Engineer: The target is a VRR-NUC domain-containing protein from the Terrabacteria group.

Target sequence: MTLLEKEIEAMLRRHVHAMGGLFYKFVSPGNNGVPDRIAVLPGGRIWFIELKSDTGTPAALQEWQVEQLRKRGANAVFIQGKQEAIDWCVAHGIEWDQVKKAREEEGGDAR

Starting nanobody, numbered sequentially along the chain: QVQLVESGGGSVQAGGSLRLSCAASGTVFSILTMGWFRQAPGKEREGVAALFTENGKTYYADSVKGRFTVSLDNAKNTVYLQMNSLKPEDTALYYCAASKRFVVRFTDEEKYDYWGQGTQVTVSA

Computed backbone of the complex, before any changes:
């Protein structure tokens, strides 16, 4: 089953909020391919996140932007699909039960 | 491109200690997970321990919990495996592995992109 990018975003946002973080859309006009989301985790850890659906294909410029951030020591990740989003959440102390609960609540509101 | 070089293997009597090292070089900024695996003669390779490079979160196989500690020195791009209270059943070829992804089921070998050549650990009774 393939999730839309917006569904994966909503799952990430809920889990970031559940752990006490902030989740923003990020726009850098004139700078193509820059990650379009920022997560701010407790302790001031900032993640630049490029989201794609399960079927999305990363553009070379998007991959290049993540690499440039990582080379400078910034936390940046390319998340493609549901499983990679879950893996990122688990890596940052977000319990799978919280991820599953947030997704179920979102799916119930889809109208 | 990442290269991994293990060191620190050797022979030790049961109850002894060893520290394995894995130095990473190349595009190390791409690595999100570092792991240790081992393979005893005639057995399948198994995951031993792993950590995430960004936050230091660690995972251990039940057979080594409390005896082994995985750690990372970011300045040296080196991951360590401190092995205490060694047993004969710990005898194996130990491999360092790295992934460009967060490998939350750290024993999933197919998720690791880079592998070292291995270092032998032999624990005599």
């Amino acid at each position: 089953m393939t999730l839309l990018e917006k569904e994966i975003e909503a799952m990430l946002r809920r889990h970031v909020h559940a752990m006490g973080g902030l989740f923003y859309k990020f726009v850098s006009p004139g700078n193509n391919g820059v990650p379009d989301r920022i997560a701010v985790l407790p302790g001031g850890r900032i993640w630049f996140i490029e989201l794609k659906s399960d079927t999305g294909t990363p553009a070379a410029l998007q991959e290049w932007q993540v690499e440039q951030l990582r080379k400078r020591g910034a936390n940046a990740v390319f998340i493609q699909g549901k499983q990679e989003a879950i893996d990122w959440c688990v890596a940052h102390g977000i319990e799978w039960d919280q991820v599953k609960k947030a997704r179920e609540e979102e799916g119930g509101d889809a109208r | 491109q990442v290269q991994l070089v293990e060191s620190g293997g050797g022979s030790v009597q049961a109850g002894g200690s060893l520290r394995l090292s894995c130095a990473a070089s190349g595009t190390v900024f791409s690595i999100l997970t570092m792991g240790w695996f081992r393979q005893a003669p005639g057995k399948e390779r198994e995951g031993v321990a792993a950590l995430f490079t960004e936050n230091g979160k660690t995972y251990y196989a039940d057979s080594v919990k409390g005896r082994f500690t995985v750690s990372l020195d970011n300045a040296k791009n080196t991951v360590y495996l401190q092995m205490n209270s060694l047993k004969p059943e710990d005898t194996a070829l130990y491999y360092c592995a790295a992934s460009k992804r967060f490998v939350v089921r750290f024993t999933d070998e197919e998720k690791y992109d880079y592998w070292g050549q291995g270092t032998q650990v032999t624990v005599s009774a």

Analyst: All structures and binding effects here are predictions from computer-generated interfaces, not measurements.

Engineer: In the first trial, which way do the nanobody substitutions Phe52Asn, Lys57Thr and Tyr59Lys move binding?

Analyst: Sharply downward, in the prediction. In CDR2 of the parent, the best design so far, Phe52 rests on target Ala91, Lys57 hydrogen-bonds to the backbone of target Val90, and Tyr59 grazes that valine. The variant has no reliable placement. Lost nonpolar cover on this helix may matter, but no substitution is tested separately.

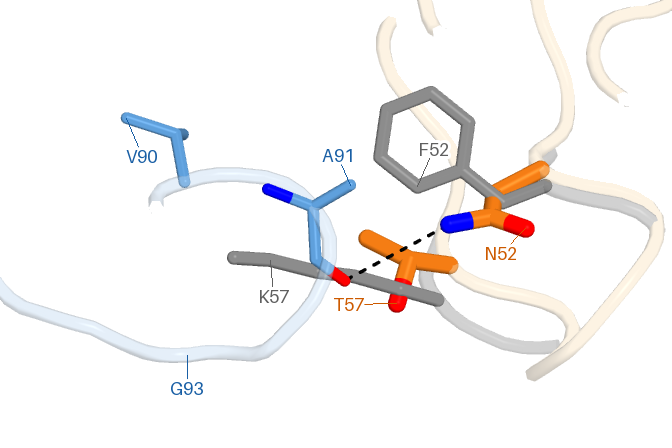
Lys57Thr and Phe52Asn beside target Val90 and Ala91, with old side chains gray, new ones orange and target residues blue. Throughout, dashed lines are the polar contacts of just the one model drawn; the text follows the consensus of the predictions, so the two can differ.

Engineer: Briefly, what is the expected effect of Leu32Thr?

Analyst: It is expected to diminish binding greatly. Leu32 in CDR1 lies against target Arg70, and with threonine no dependable complex emerges. Arginine has a hydrocarbon stem, which a shorter, more polar neighbor probably covers poorly.

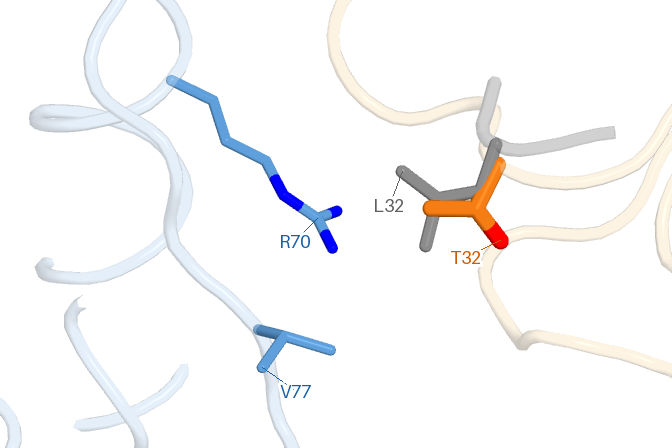
Leu32Thr beside target Arg70 and Val77.

Engineer: Should Phe29Leu, Leu32Thr, Tyr59Val and Phe102Tyr go into affinity maturation?

Analyst: No; predicted binding is badly undermined. Phe29 in CDR1 normally covers target Glu67, Arg70 and Lys71, while Phe102 in CDR3 nestles among target Trp47, Trp88, Ala91 and His92. The variant's position is uncertain, but Leu32Thr does that alone, so we learn little about the others.

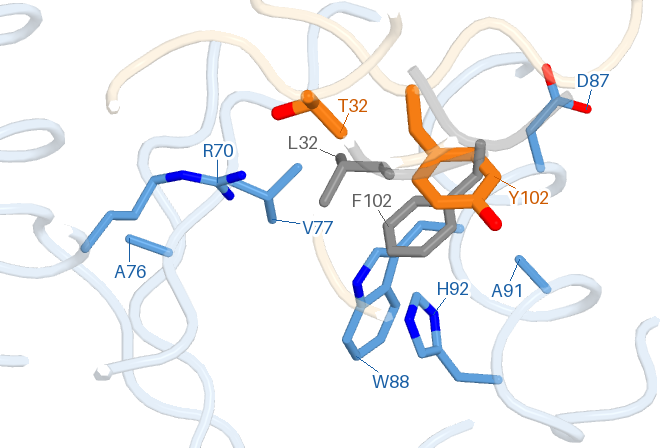
Phe102Tyr and Leu32Thr with target Arg70, Trp88, Ala91 and His92.

Engineer: Could Leu32Asp, Phe52Asp, Glu54Ser and Arg101Glu give a tighter hold?

Analyst: No, a far looser predicted hold, with no settled binding mode. Two nonpolar contacts become charged, and Glu54, which leans on target Trp47, is shortened. Arg101's salt bridge partner, target Glu84, would also face a like charge.

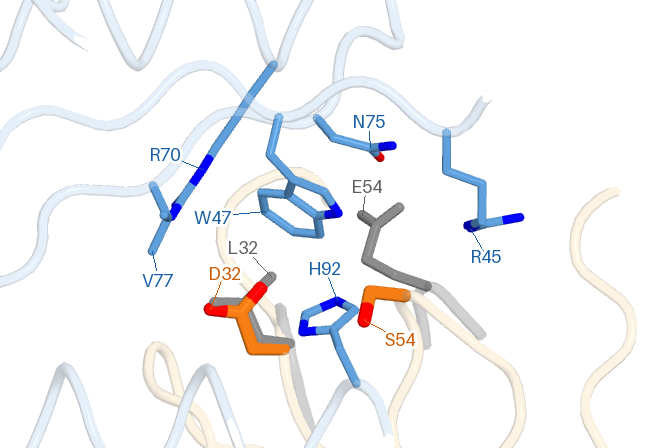
Glu54Ser and Leu32Asp, overlaid on the parent's pose, with target Arg45, Trp47 and Arg70.

Engineer: Claim: a variant with Glu54Arg, Lys57Leu, Arg101Met and Phe102Trp binds about as well as the parent. True or false?

Analyst: False; it is predicted to bind much worse and cannot be placed reliably. Leucine and methionine cannot make the side-chain bonds to target Val90 and Glu84, and tryptophan may crowd Phe102's site.

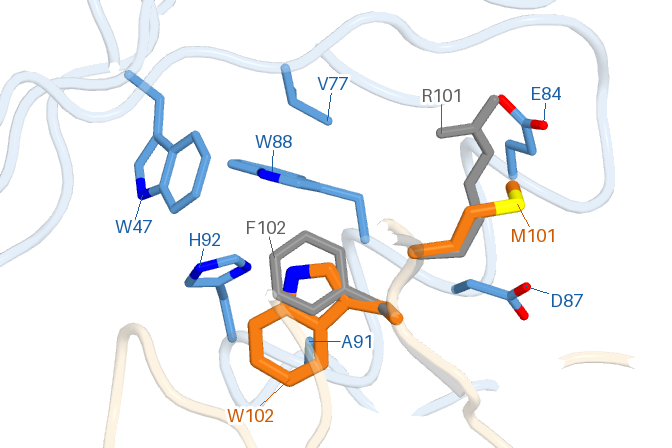
Phe102Trp and Arg101Met, overlaid on the parent's pose, with target Trp47, Glu84 and Trp88.

Engineer: In what direction, if any, do Phe52Tyr, Glu54Asn, Arg101Gln and Phe102Leu move binding?

Analyst: Steeply downward, as modelled, leaving no credible arrangement. The substitutions look mild, but together they remove the charge facing target Glu84 and the ring beside target Trp47 and Trp88.

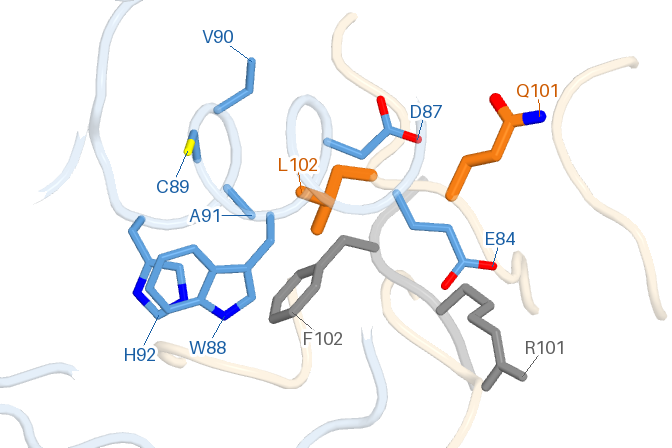
Phe102Leu and Arg101Gln with target Glu84, Trp88 and His92.

Engineer: What should I expect from Ser30Leu, Glu54Ile, Lys57Glu and Phe102Ile?

Analyst: Greatly diminished predicted binding. Ser30 only brushes target Arg70 in the parent, whereas the other three make established contacts. Losing those, including Phe102's flat aromatic face, may explain why the complex is unresolved.

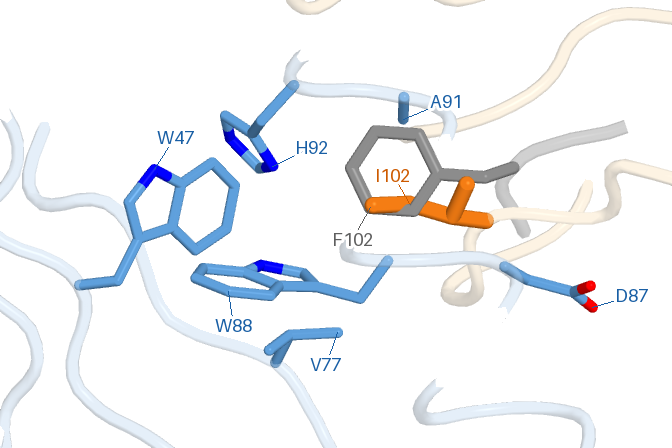
Phe102Ile with target Trp47, Trp88, Ala91 and His92.

Engineer: Do Phe29Ile, Arg101Ile, Phe102His and Val104Met belong in a maturation round?

Analyst: No; they seem to undermine binding severely in the model, which finds no convincing fit. Both phenylalanine contacts and the salt bridge are altered at once, along with Val104, which sits against target Asp87 and Val90. The blame cannot be divided.

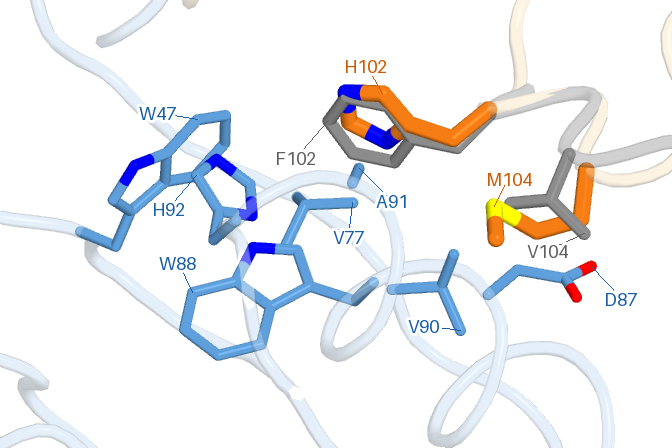
Phe102His and Val104Met, overlaid on the parent's pose, with target Asp87, Trp88 and Val90.

Engineer: Might Leu32Asp, Phe52Gln and Tyr59Ile tighten the hold?

Analyst: No, the computed hold is much looser, with no trustworthy placement. Aspartate could in principle pair with target Arg70, yet the outcome resembles Leu32Thr, consistent with a need for nonpolar contact there. Glutamine also offers target Ala91 a less hydrophobic surface.

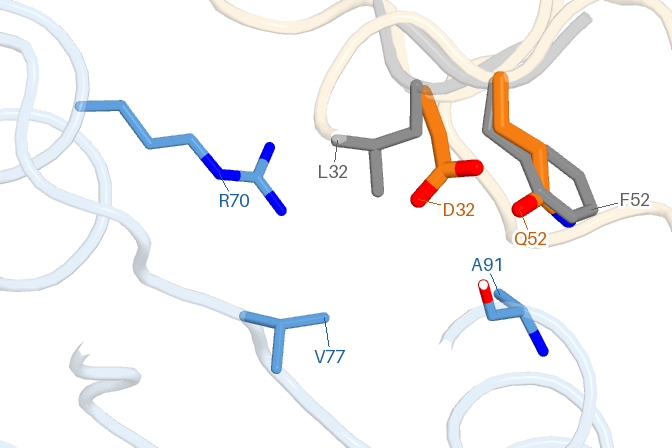
Leu32Asp and Phe52Gln, overlaid on the parent's pose, with target Arg70, Val77 and Ala91.

Engineer: True or false: Glu54Lys, Asn55Asp, Lys57Gly and Tyr59Ile leave binding about equal?

Analyst: False; predicted binding is far worse, and the orientation is unclear. The parent's Asn55 and Lys57 hydrogen-bond to the target backbone at Ala91 and Val90. Neither aspartate nor glycine has a side-chain donor, which may contribute.

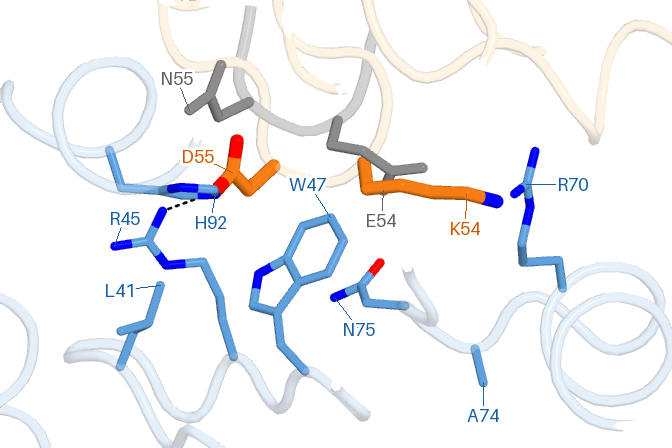
Glu54Lys and Asn55Asp with target Arg45, Trp47 and His92.

Engineer: Which way does Ser30Leu alone move binding?

Analyst: Upward, by prediction. Where serine hardly reaches target Arg70, leucine settles against both Arg70 and Glu67, probably covering their hydrocarbon portions. Its earlier poor showing therefore seems due to its companions. This variant becomes the parent.

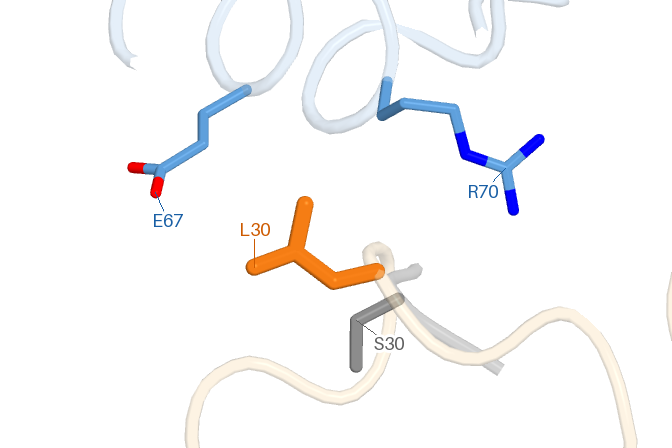
Ser30Leu beside target Glu67 and Arg70.

Engineer: In short, what do Phe29Gln, Glu54Leu, Val104Trp and Arg105Leu do?

Analyst: They are expected to diminish binding drastically, leaving no well-defined complex. In this parent, Glu54 hydrogen-bonds to target Trp47 and His92, which leucine cannot do. Phe29's ring leaves the Arg70 helix of the target, and tryptophan may be too bulky near target Val90. Arg105 has no consistent contact to lose.

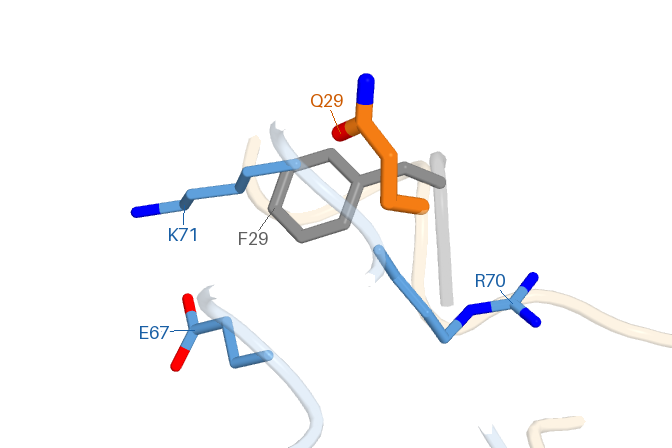
Phe29Gln beside target Glu67, Arg70 and Lys71.

Engineer: Should Phe52Gly, Glu54Gln and Arg101Leu be taken into maturation?

Analyst: No; modelled binding suffers heavily, with no reliable docking. Arg101 only skims target Glu84 in this parent, so suspicion falls more on stripping the ring from target Ala91 or neutralizing Glu54.

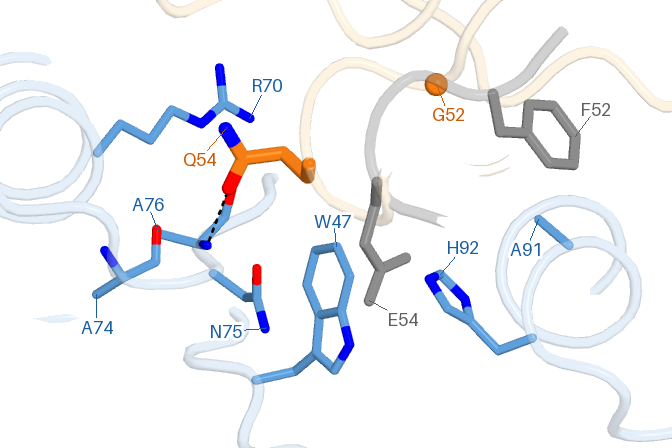
Glu54Gln and Phe52Gly with target Trp47, Ala91 and His92.

Engineer: Could Phe29Trp, Leu32Gln, Asn55Trp and Arg105Lys strengthen the grip?

Analyst: No, the predicted grip is far weaker and the placement doubtful. Leu32, now lightly touching target Arg70 and Val77, again turns polar. The tryptophans add bulk, and one replaces the asparagine bonded to target Ala91.

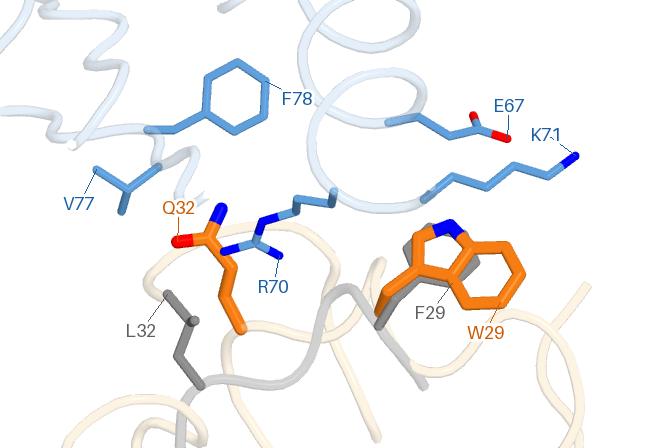
Phe29Trp and Leu32Gln with target Arg70, Lys71 and Val77.

Engineer: Claim: the Leu32Ile variant and the parent bind about equally. True or false?

Analyst: True, about equally in the prediction. Isoleucine sits more fully against target Arg70, though the light touch on Val77 goes. It branches like threonine, so threonine's trouble is more likely polarity or size. The parent keeps leucine.

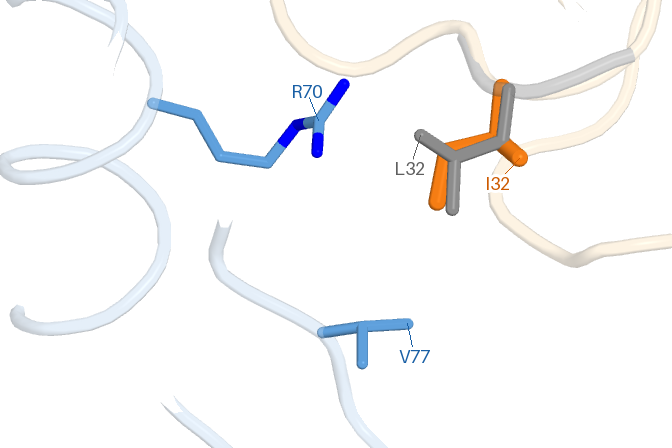
Leu32Ile beside target Arg70 and Val77.

Engineer: Where do Leu32Ile, Arg101Asn and Val103Ile together move binding?

Analyst: Upward, as computed. Ile32 now lies against target Arg70 and Val77. Asn101 replaces a marginal contact with hydrogen bonds to target Glu84 and the backbone of target Phe78, and Ile103 just reaches target Asp87, where valine has no steady contact. Leu32Ile alone is neutral, so the gain presumably involves CDR3. All three carry forward.

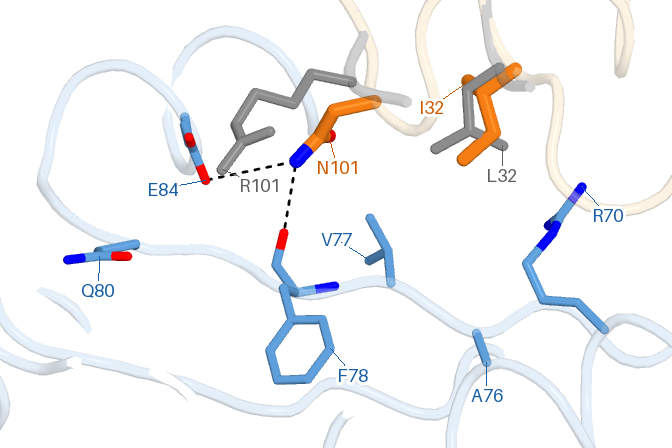
Leu32Ile and Arg101Asn with target Arg70, Val77, Phe78 and Glu84.

Engineer: What is the expected effect of Lys57Tyr, Asn101Arg, Val104Leu and Thr107Arg?

Analyst: They are expected to enhance binding. The restored Arg101 trades asparagine's hydrogen bonds for a salt bridge to target Glu84 and packing against that residue and Phe78. Leu104 keeps valine's contacts and adds a backbone hydrogen bond to target Asp87. Elsewhere, Phe102 reaches target Val77 and Arg105 bonds to target Gln83.

There are costs: Tyr57 gives up the bond to target Val90, Glu54 loses its bond to target Trp47, and binder Asp108 nears the like-charged target Asp87. Position 107 has no steady contact either way. No single substitution earns the credit, and all four enter the parent.

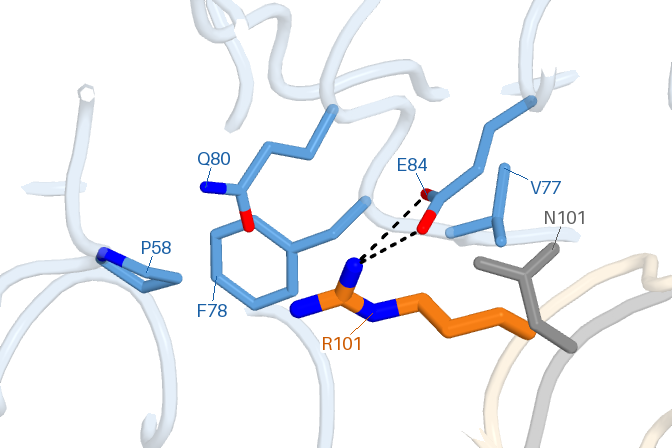
Asn101Arg with target Phe78, Gln80 and Glu84.

Engineer: Should Ile32Lys, Phe52Gly and Lys100Gln go into maturation?

Analyst: No; predicted binding is seriously undermined, with no dependable fit. Lysine brings a positive charge to Ile32's place beside target Arg70, and glycine uncovers target Ala91. Lys100 only grazes target Val77, so it seems a less likely cause.

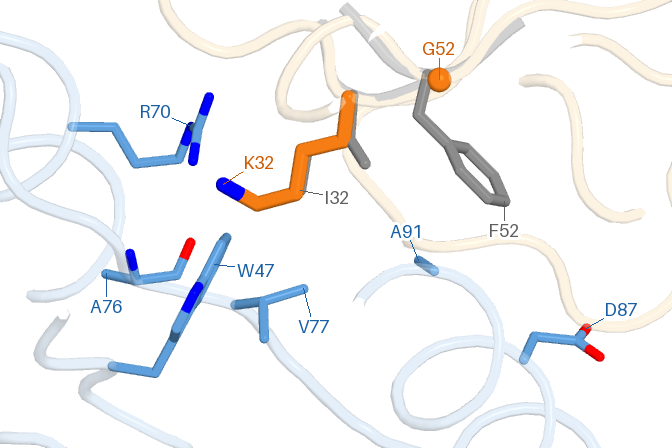
Ile32Lys and Phe52Gly, overlaid on the parent's pose, with target Arg70, Val77 and Ala91.

Engineer: Which design is best overall?

Analyst: The current parent, which differs from the start by Ser30Leu, Leu32Ile, Lys57Tyr, Val103Ile, Val104Leu and Thr107Arg. Its predicted binding is far better, though confidence in the interface is only moderate.

Its sequence: QVQLVESGGGSVQAGGSLRLSCAASGTVFLIITMGWFRQAPGKEREGVAALFTENGYTYYADSVKGRFTVSLDNAKNTVYLQMNSLKPEDTALYYCAASKRFILRFRDEEKYDYWGQGTQVTVSA

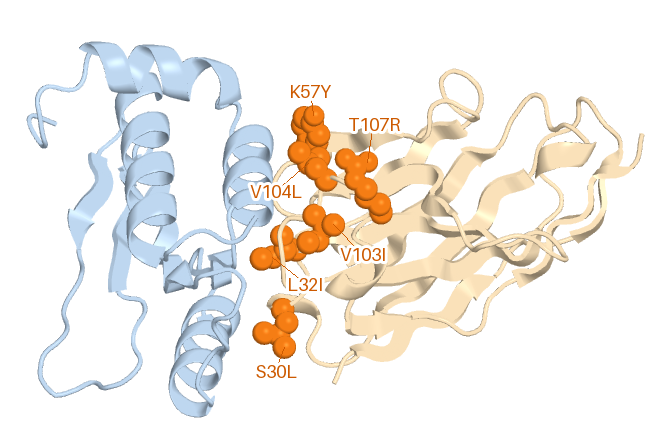
The final complex, with the target pale blue, the binder pale orange and side chains that differ from the start as orange spheres.

Engineer: What does this target want from a binder?

Analyst: The predictions favor nonpolar side chains at binder positions 29, 30 and 32, covering target Glu67, Arg70, Lys71 and Val77. Leu30 is the one gain shown in isolation, and position 32 accepts leucine or isoleucine.

The best designs keep Phe102 among target Trp47, Trp88, Ala91 and His92, with Phe52 on target Ala91 and valine or leucine at 104 against target Asp87 and Val90. Polar partners surround them: Glu54 for target Arg45 and His92, Asn55 for the backbone of target Ala91, Arg105 for target Gln83, and Lys111 plus arginine or asparagine at 101 for target Glu84. Lys57's hydrogen bond appears dispensable.

The predictions argue against polar or charged residues at 32. They also discourage replacing Phe29, Phe52, Glu54, Asn55 or Phe102, though that evidence comes only from combined substitutions.